# Side-chain swaps in a nanobody directed at a staphylococcal YdhG-like protein

The target is a YdhG-like domain-containing protein from Staphylococcus.

Target sequence: METLDDFLETIDKEAHREKLKKVLQTILENYPELTMEIKWNQPMLLYKDNGSFILGFSKAKPHFAISPEKYTLDTFADDIKAAGYQMTKMFMKIKWTDEVNYDLIYRIIDFNIKDKKDSTSFWRR

Starting nanobody sequence: QVQLQESGGGLVQPGGSLRLSCAASGSISSLSRIGWYRQPPGKQREWVATINSRGNIRYADSVKGRFAISRDNAKNTVYLQMNDLKPEDTAVYYCNALKDFVESWGQGTQVTVSS

The two are predicted to dock like this:
């Protein structure tokens, strides 16, 4: 799969495709430091300056998922739960019916950019 | 894809000022964001300043307080006012816009800060 449209076509409901598309648009509109690439069949936001991973996106029938890496997920665990989102070890789940908490997402992005701005690797070490 | 054309680069002494312009081929009010990047000699391109679709402005830390981005929607033009220029500001400055997940880049304009 090469494009965002290829990924979005794997989501059955048009309303869900539009919601995730809007989330990605909103983030990229506010973060010129990030670029989007499809890696391992998933949309990934990378720090432009060094190519380091910042956020990954995936989907399931009841939700989409965001992965900011385990360290960041653990750091924001209480905030994620307070926002009403379920978590796994590796990602947070936003139900298609949930409101998207952009303030939380931006704080997570800001944390990863600051922590990884001088990184020489794709993944956190 | 939006066409972008920069102008206003040049040679300036440290402490000097320069104003860059970026003319867009279409309405800049329809863009997700528009702004400026720069590529210093021998380095990767880096972000400088952006105006997003809501009018929110952000700056890189290295230029805060010295650079000011603005736009004129009627002229489909974005400006970068650069004040208190330093030798480390020497770079090719690029206009960049995002629309529908597609980035567009201008050809760049050279800014050289040297005594």
């Amino acid at each position: 799969m090469e494009t965002l449209d290829d990924f979005l076509e794997t989501i059955d409901k048009e309303a869900h495709r539009e919601k995730l598309k809007k989330v990605l648009q909103t983030i990229l509109e506010n973060y010129p430091e990030l670029t989007m690439e499809i890696k391992w069949n998933q949309p990934m936001l990378l720090y432009k300056d060094n190519g380091s991973f910042i956020l990954g996106f995936s989907k399931a029938k009841p939700h989409f998922a965001i992965s900011p890496e385990k360290y960041t997920l653990d750091t924001f665990a209480d905030d994620i739960k307070a926002a009403g989102y379920q978590m796994t070890k590796m990602f947070m789940k936003i139900k298609w019916t949930d409101e998207v908490n952009y303030d939380l997402i931006y704080r997570i992005i800001d944390f990863n950019i600051k922590d990884k701005k001088d990184s020489t690797s794709f993944w956190r070490r | 894809q939006v066409q972008l054309q920069e102008s206003g680069g040049g040679l300036v002494q440290p402490g000097g000022s320069l104003r860059l312009s970026c003319a867009a081929s279409g309405s800049i009010s329809s863009l997700s964001r528009i702004g400026w990047y720069r590529q210093p000699p021998g380095k990767q391109r880096e972000w400088v300043a952006t105006i997003n679709s809501r009018g929110n402005i952000r700056y890189a830390d290295s230029v805060k307080g010295r650079f000011a981005i603005s736009r004129d929607n009627a002229k489909n033009t974005v400006y970068l006012q650069m004040n208190d220029l330093k030798p480390e500001d020497t770079a090719v400055y690029y206009c960049n816009a995002l629309k529908d997940f597609v980035e567009s880049w201008g050809q760049g304009t050279q800014v050289t800060v040297s005594s």

Every structure and binding outcome described here comes from calculation, not from experiment.

## 1. F101D

The first round makes the swap F101D in the binder's CDR3, and predicted affinity falls sharply relative to the starting design. Binder F101 rests against target L4, K21, L24, Q25 and L28, all in helices, and against M36 on a strand. With aspartate there, the calculation finds no reliable binding arrangement. This patch is largely nonpolar, so the likely cause is the replacement of a broad aromatic surface with a small charged group that is costly to remove from water. The starting design remains the current lead.

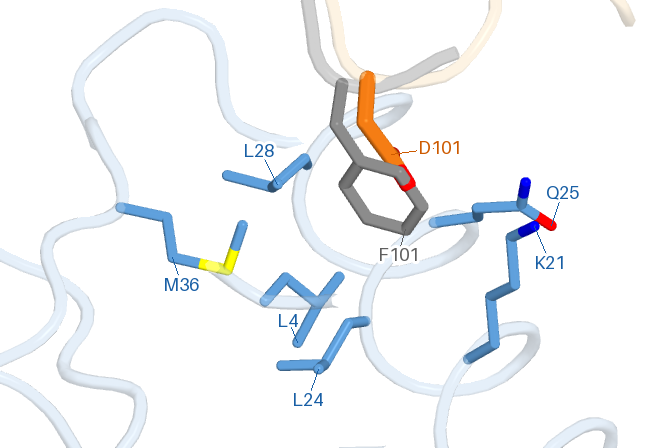
F101D laid onto the earlier design's pose, with the old side chain in gray, the new one in orange, and target L4, K21, L24, Q25, L28 and M36 in blue. Each close-up shows one of several predicted models, with close polar atoms joined by dashes; the description keeps to bonds found in a majority of the models.

## 2. S32N+R33K+E103Q

The combination S32N+R33K+E103Q is strongly disfavored by the calculation. In the current lead's CDR1, S32 only grazes target E29, while R33 hydrogen bonds to the backbone of target L28 and lies against E29 and P32, near the like charge of target K48. Binder E103, in CDR3, forms a salt bridge with that lysine.

The variant cannot be placed on the target with confidence. Although the swaps look conservative, lysine lacks arginine's flat hydrogen-bonding head, and glutamine cannot form a salt bridge. Either loss could matter, but this round does not separate the swaps, and none is kept.

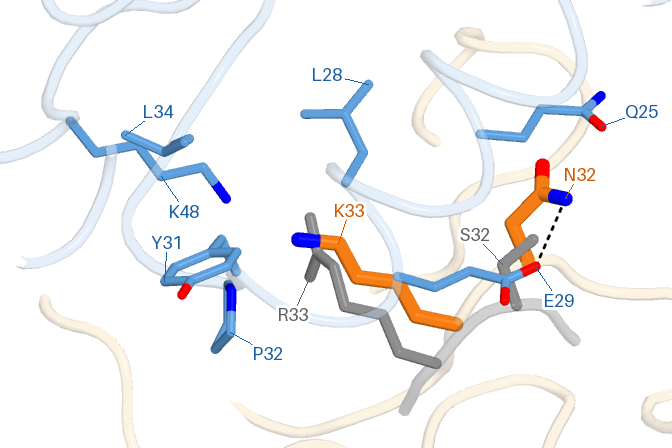
R33K and S32N, shown with target Q25, L28, E29, Y31, P32, L34 and K48.

## 3. S32V

With S32V alone in CDR1, the nanobody is predicted to bind more weakly. Valine replaces serine's glancing contact with packing against target Q25 and E29. Target E29 also gains a hydrogen bond from the backbone of binder S53 and a salt bridge from binder R54, while binder Y37 stops packing against target K48. These changes look mostly beneficial and do not explain the decline. The current lead keeps its serine.

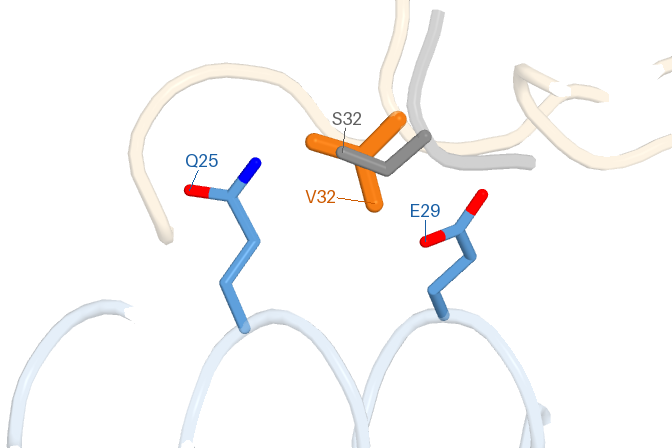
S32V beside target Q25 and E29.

## 4. R33Y+N56I+E103V

Predicted affinity falls steeply with R33Y+N56I+E103V, which alters all three CDRs. The swaps remove the arginine that bonds to the backbone of target L28 and the glutamate that pairs with target K48. Binder N56 had only brushed target N30. No dependable model of the complex emerges. Replacing polar partners with more hydrophobic side chains plausibly leaves target groups unsatisfied, but no single swap can be blamed, and the set is discarded.

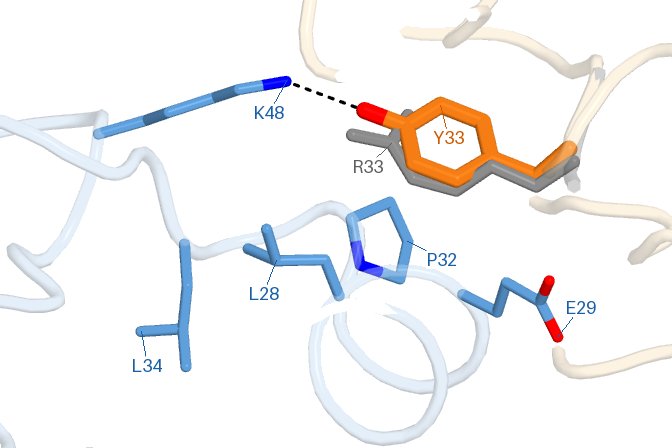
R33Y with target L28, E29, P32, L34 and K48.

## 5. N96W

N96W, at the base of CDR3, is expected to reduce affinity greatly. The original asparagine makes only marginal contact with target K48, and the tryptophan variant has no convincing docked position. A residue that contributes little contact may still have little space around it. The large ring could crowd the interface or disturb the CDR3 loop, though neither effect can be confirmed. N96 stays.

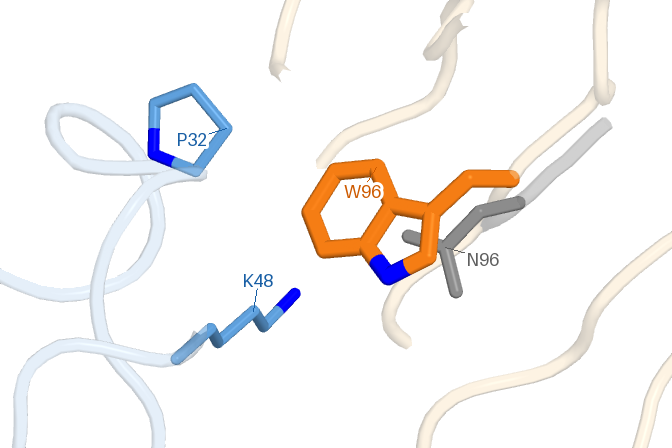
N96W near target P32 and K48.

## 6. N52H

The calculation strongly disfavors N52H in CDR2. Binder N52 lies against target E29 and hydrogen bonds to target N30, at the end of a helix. Histidine rearranges this pattern, bonding to the backbone of E29 and leaning on N30. Elsewhere, packing is lost between binder Y37 and target K48 and between binder T50 and target P32. The rigid ring may shift the neighboring surface out of register, although these modest changes only partly account for so large a drop. The swap is dropped.

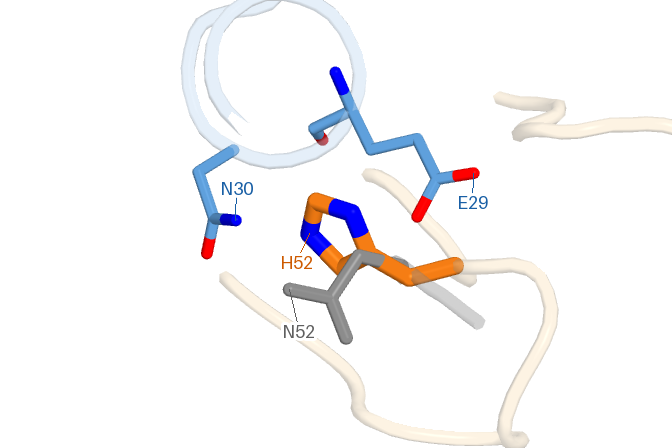
N52H alongside target E29 and N30.

## 7. S53N

Predicted affinity is essentially unchanged by S53N in CDR2. Serine and asparagine each hydrogen bond to target E29, so one small polar side chain appears able to stand in for the other. Binder Y37 again loses its packing on target K48, this time with no evident net cost. The starting design continues as the current lead.

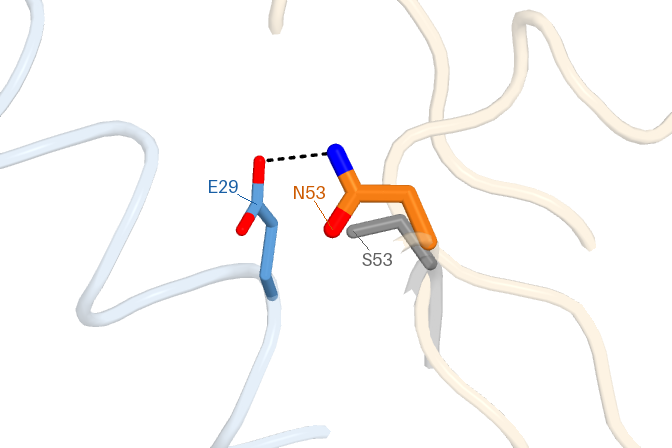
S53N next to target E29.

## 8. L98D

L98D in CDR3 is expected to hurt binding severely. Binder L98 sits against target L28, a leucine that binder F101 also touches, and the aspartate variant yields no trustworthy complex. As in round 1, a carboxylate replaces a hydrophobic side chain facing this part of the helix. Together, the rounds suggest that the surface around target L28 needs nonpolar cover. The leucine is retained.

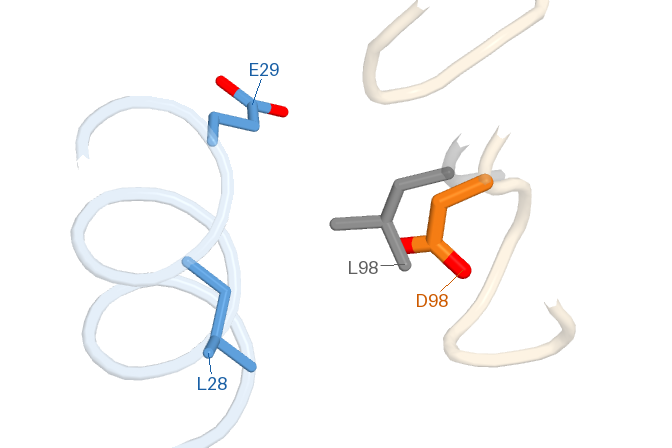
L98D with target L28 and E29.

## 9. N52K

Predicted affinity rises with N52K in CDR2, and this variant becomes the current lead. Lysine preserves the hydrogen bond to target N30. In this model it gives up asparagine's packing against target E29, and binder S53 also loses its hydrogen bond to that glutamate.

The contacts alone therefore do not explain the gain. One possibility is that a flexible, positively charged chain suits the neighborhood of target E29 and E33, both acidic, while reaching N30 more comfortably than the histidine of round 6.

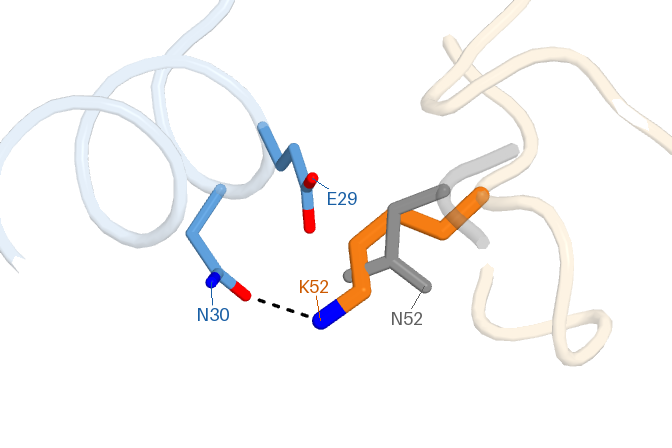
N52K beside target E29 and N30.

## 10. T50I

Adding T50I in CDR2 leaves predicted affinity about where it was. In the current lead, binder T50 scarcely reaches target P32, in the loop after the helix, and isoleucine packs against it more fully. However, the binder's framework residue Y37 loses its packing on both P32 and K48 of the target. The gain and the losses may cancel, and the swap is not carried forward.

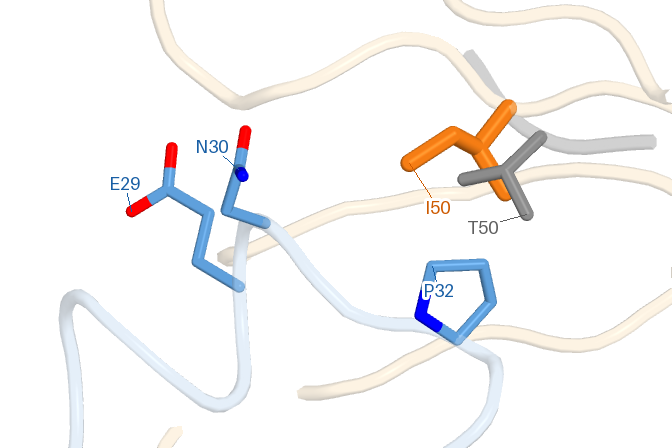
T50I with target E29, N30 and P32.

## 11. S32W

S32W in CDR1 is expected to enhance affinity, and it joins N52K in the current lead. In the N52K design, binder S32 rests against target E29 alone, whereas tryptophan spans both Q25 and E29, about one helical turn apart. Its broad ring plausibly covers the nonpolar stems of these polar side chains. Valine reaches the same residues in round 3 and is disfavored, albeit without N52K, so the benefit seems to depend on how this surface is covered.

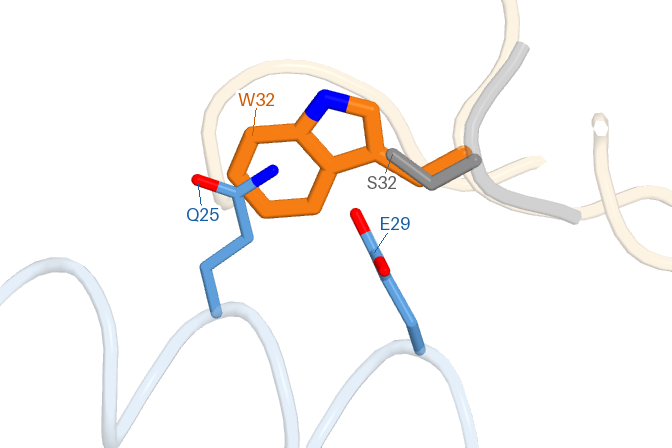
S32W alongside target Q25 and E29.

## 12. R33D

The R33D variant is predicted to bind far more weakly than the current lead. Binder R33, in CDR1, donates a hydrogen bond to the backbone of target L28 and packs against target E29 and P32. Its closeness to target K48 might make a negative charge seem attractive, yet the aspartate variant has no well-defined placement. Aspartate is much shorter, cannot donate that bond, and may be repelled by E29.

R33 is kept. This isolated swap also makes loss of the arginine a plausible contributor in rounds 2 and 4.

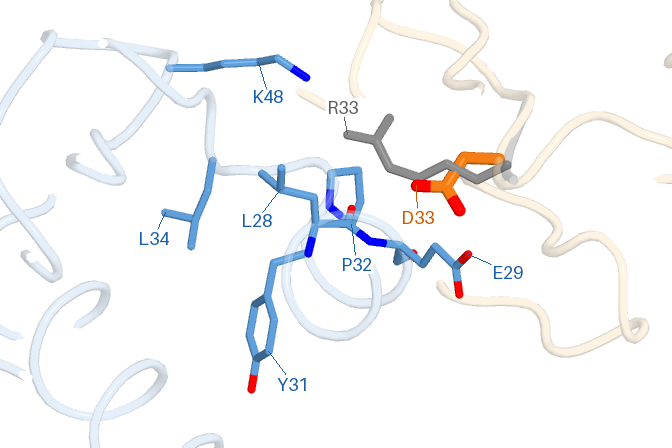
R33D laid onto the earlier design's pose, with target L28, E29, Y31, P32, L34 and K48.

## 13. K52F+L98Y+E103Y

A large fall in predicted affinity follows K52F+L98Y+E103Y. In the current lead, K52 in CDR2 hydrogen bonds to target N30 and now also packs against E29 and N30. In CDR3, L98 contacts target L28 and E103 pairs with target K48. With aromatic rings at all three positions, the calculation cannot settle on a bound structure. Lost polar interactions and excess bulk are both reasonable explanations, but their shares are unknown. The current lead is unchanged.

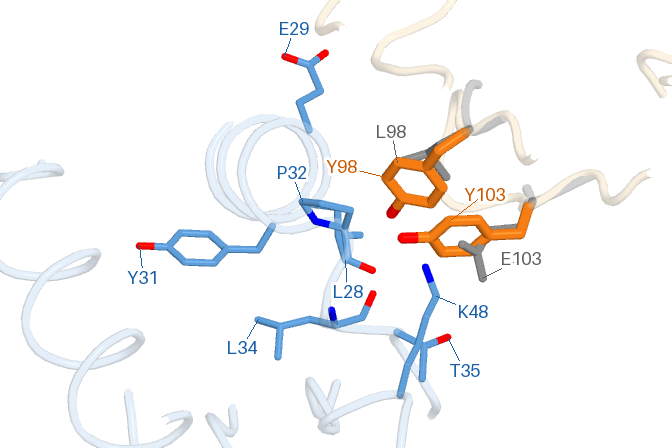
E103Y and L98Y laid onto the earlier design's pose, with target L28, E29, Y31, P32, L34, T35 and K48.

## 14. W32Y

W32Y in CDR1 is heavily disfavored by the calculation. Tyrosine lies against target Q25 and E29 just as tryptophan does, so the contact partners offer no explanation. The larger fused ring of tryptophan may fit the helix surface in a way that a phenol cannot. Aromatic character alone appears insufficient here, and W32 stays.

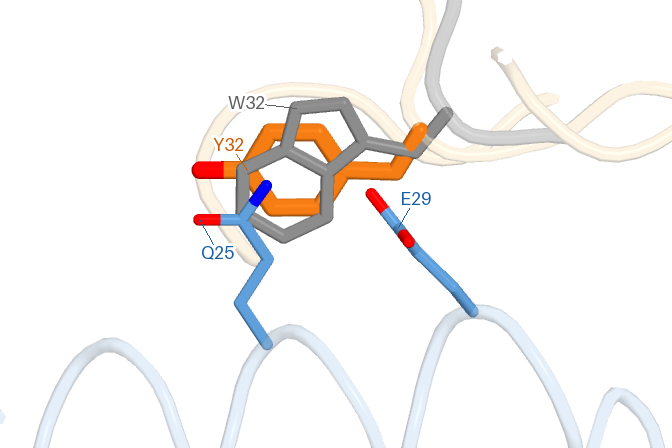
W32Y next to target Q25 and E29.

## 15. N56S

N56S in CDR2 is expected neither to help nor to hurt appreciably. Neither asparagine nor serine holds a persistent contact with the target, which is consistent with a peripheral position that tolerates a small polar exchange. The current lead keeps N56 after this round.

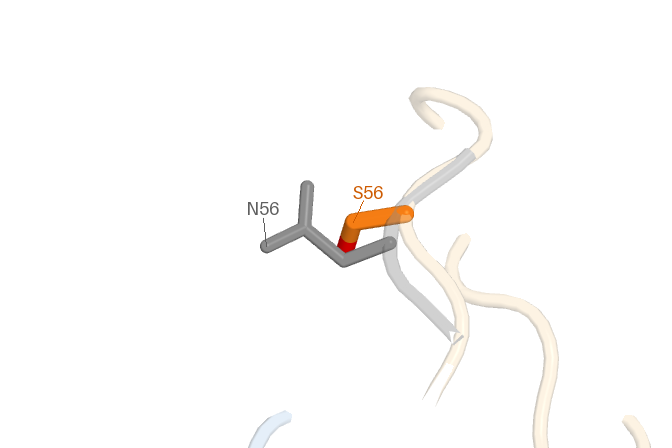
N56S, with no target residue close enough to be drawn.

## 16. R54Q+N56S+E103K

The calculation favors R54Q+N56S+E103K, and all three swaps enter the current lead. Binder positions 54 and 56, in CDR2, have no lasting target contact before or after. In CDR3, position 103 trades its salt bridge with target K48 for a hydrogen bond to the backbone of target L34, on a strand. The binder's framework R45 gains a salt bridge with target D49. Meanwhile, target K48 no longer sits near the like charge of binder R33, and it loses its hydrogen bond and packing with binder Y37.

One reading is that the contacts around the target's K48 and D49 reorganize, with the new bonds and reduced repulsion outweighing the losses. E103K is the only swap that directly contacts the target, and N56S alone is neutral in round 15, but R54Q is never tested separately, so the gain belongs to the combination. The result also suggests that losing the E103 salt bridge need not be what hurts in rounds 2, 4 and 13.

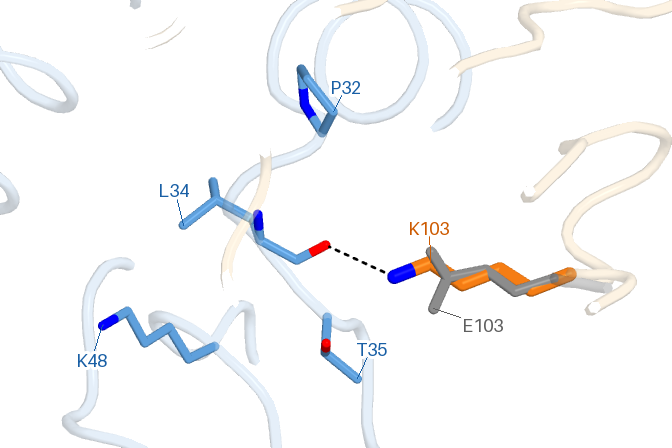
E103K with target P32, L34, T35 and K48.

## Final design and what the predictions favor

The best design overall is S32W+N52K+R54Q+N56S+E103K. It is predicted to bind far more tightly than the starting nanobody, and its interface is modelled with confidence.

Final sequence: QVQLQESGGGLVQPGGSLRLSCAASGSISSLWRIGWYRQPPGKQREWVATIKSQGSIRYADSVKGRFAISRDNAKNTVYLQMNDLKPEDTAVYYCNALKDFVKSWGQGTQVTVSS

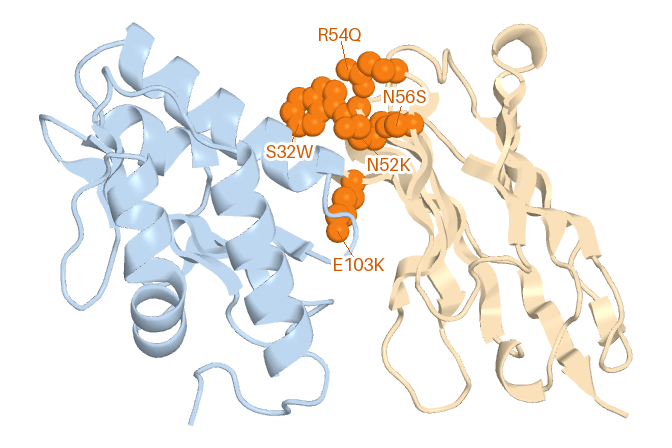
The whole final complex, with the target in pale blue, the binder in pale orange, and side chains that differ from the start as orange spheres.

The predictions favor hydrophobic cover for the target's helical surface. Binder F101 supplies an aromatic ring for the patch around target L4, L24, L28 and M36, and binder L98 adds nonpolar contact with L28. Over target Q25 and E29, tryptophan is the best residue tried at binder position 32.

Around the end of the helix and beyond, the favored design uses long, positively charged hydrogen-bond donors, often directed at the target backbone. Binder R33 reaches the backbone of target L28, K52 bonds to target N30, and R58 engages the backbone of target N30 and the charge of E33. Binder K103, supported only as part of a combination, reaches the backbone of target L34. The binder's framework also takes part: aromatic Y37 and W47 lie against the target loop at P32, while Q44 and R45 engage target D49.

The calculations argue against aspartate at binder positions 33, 98 and 101, histidine at 52, tryptophan at 96, and valine or tyrosine at 32. The modest swaps tried at 50, 53 and 56 make little difference on their own. Added contacts do not reliably raise predicted affinity, and the favored designs all preserve R33, L98 and F101 while adjusting the residues around them.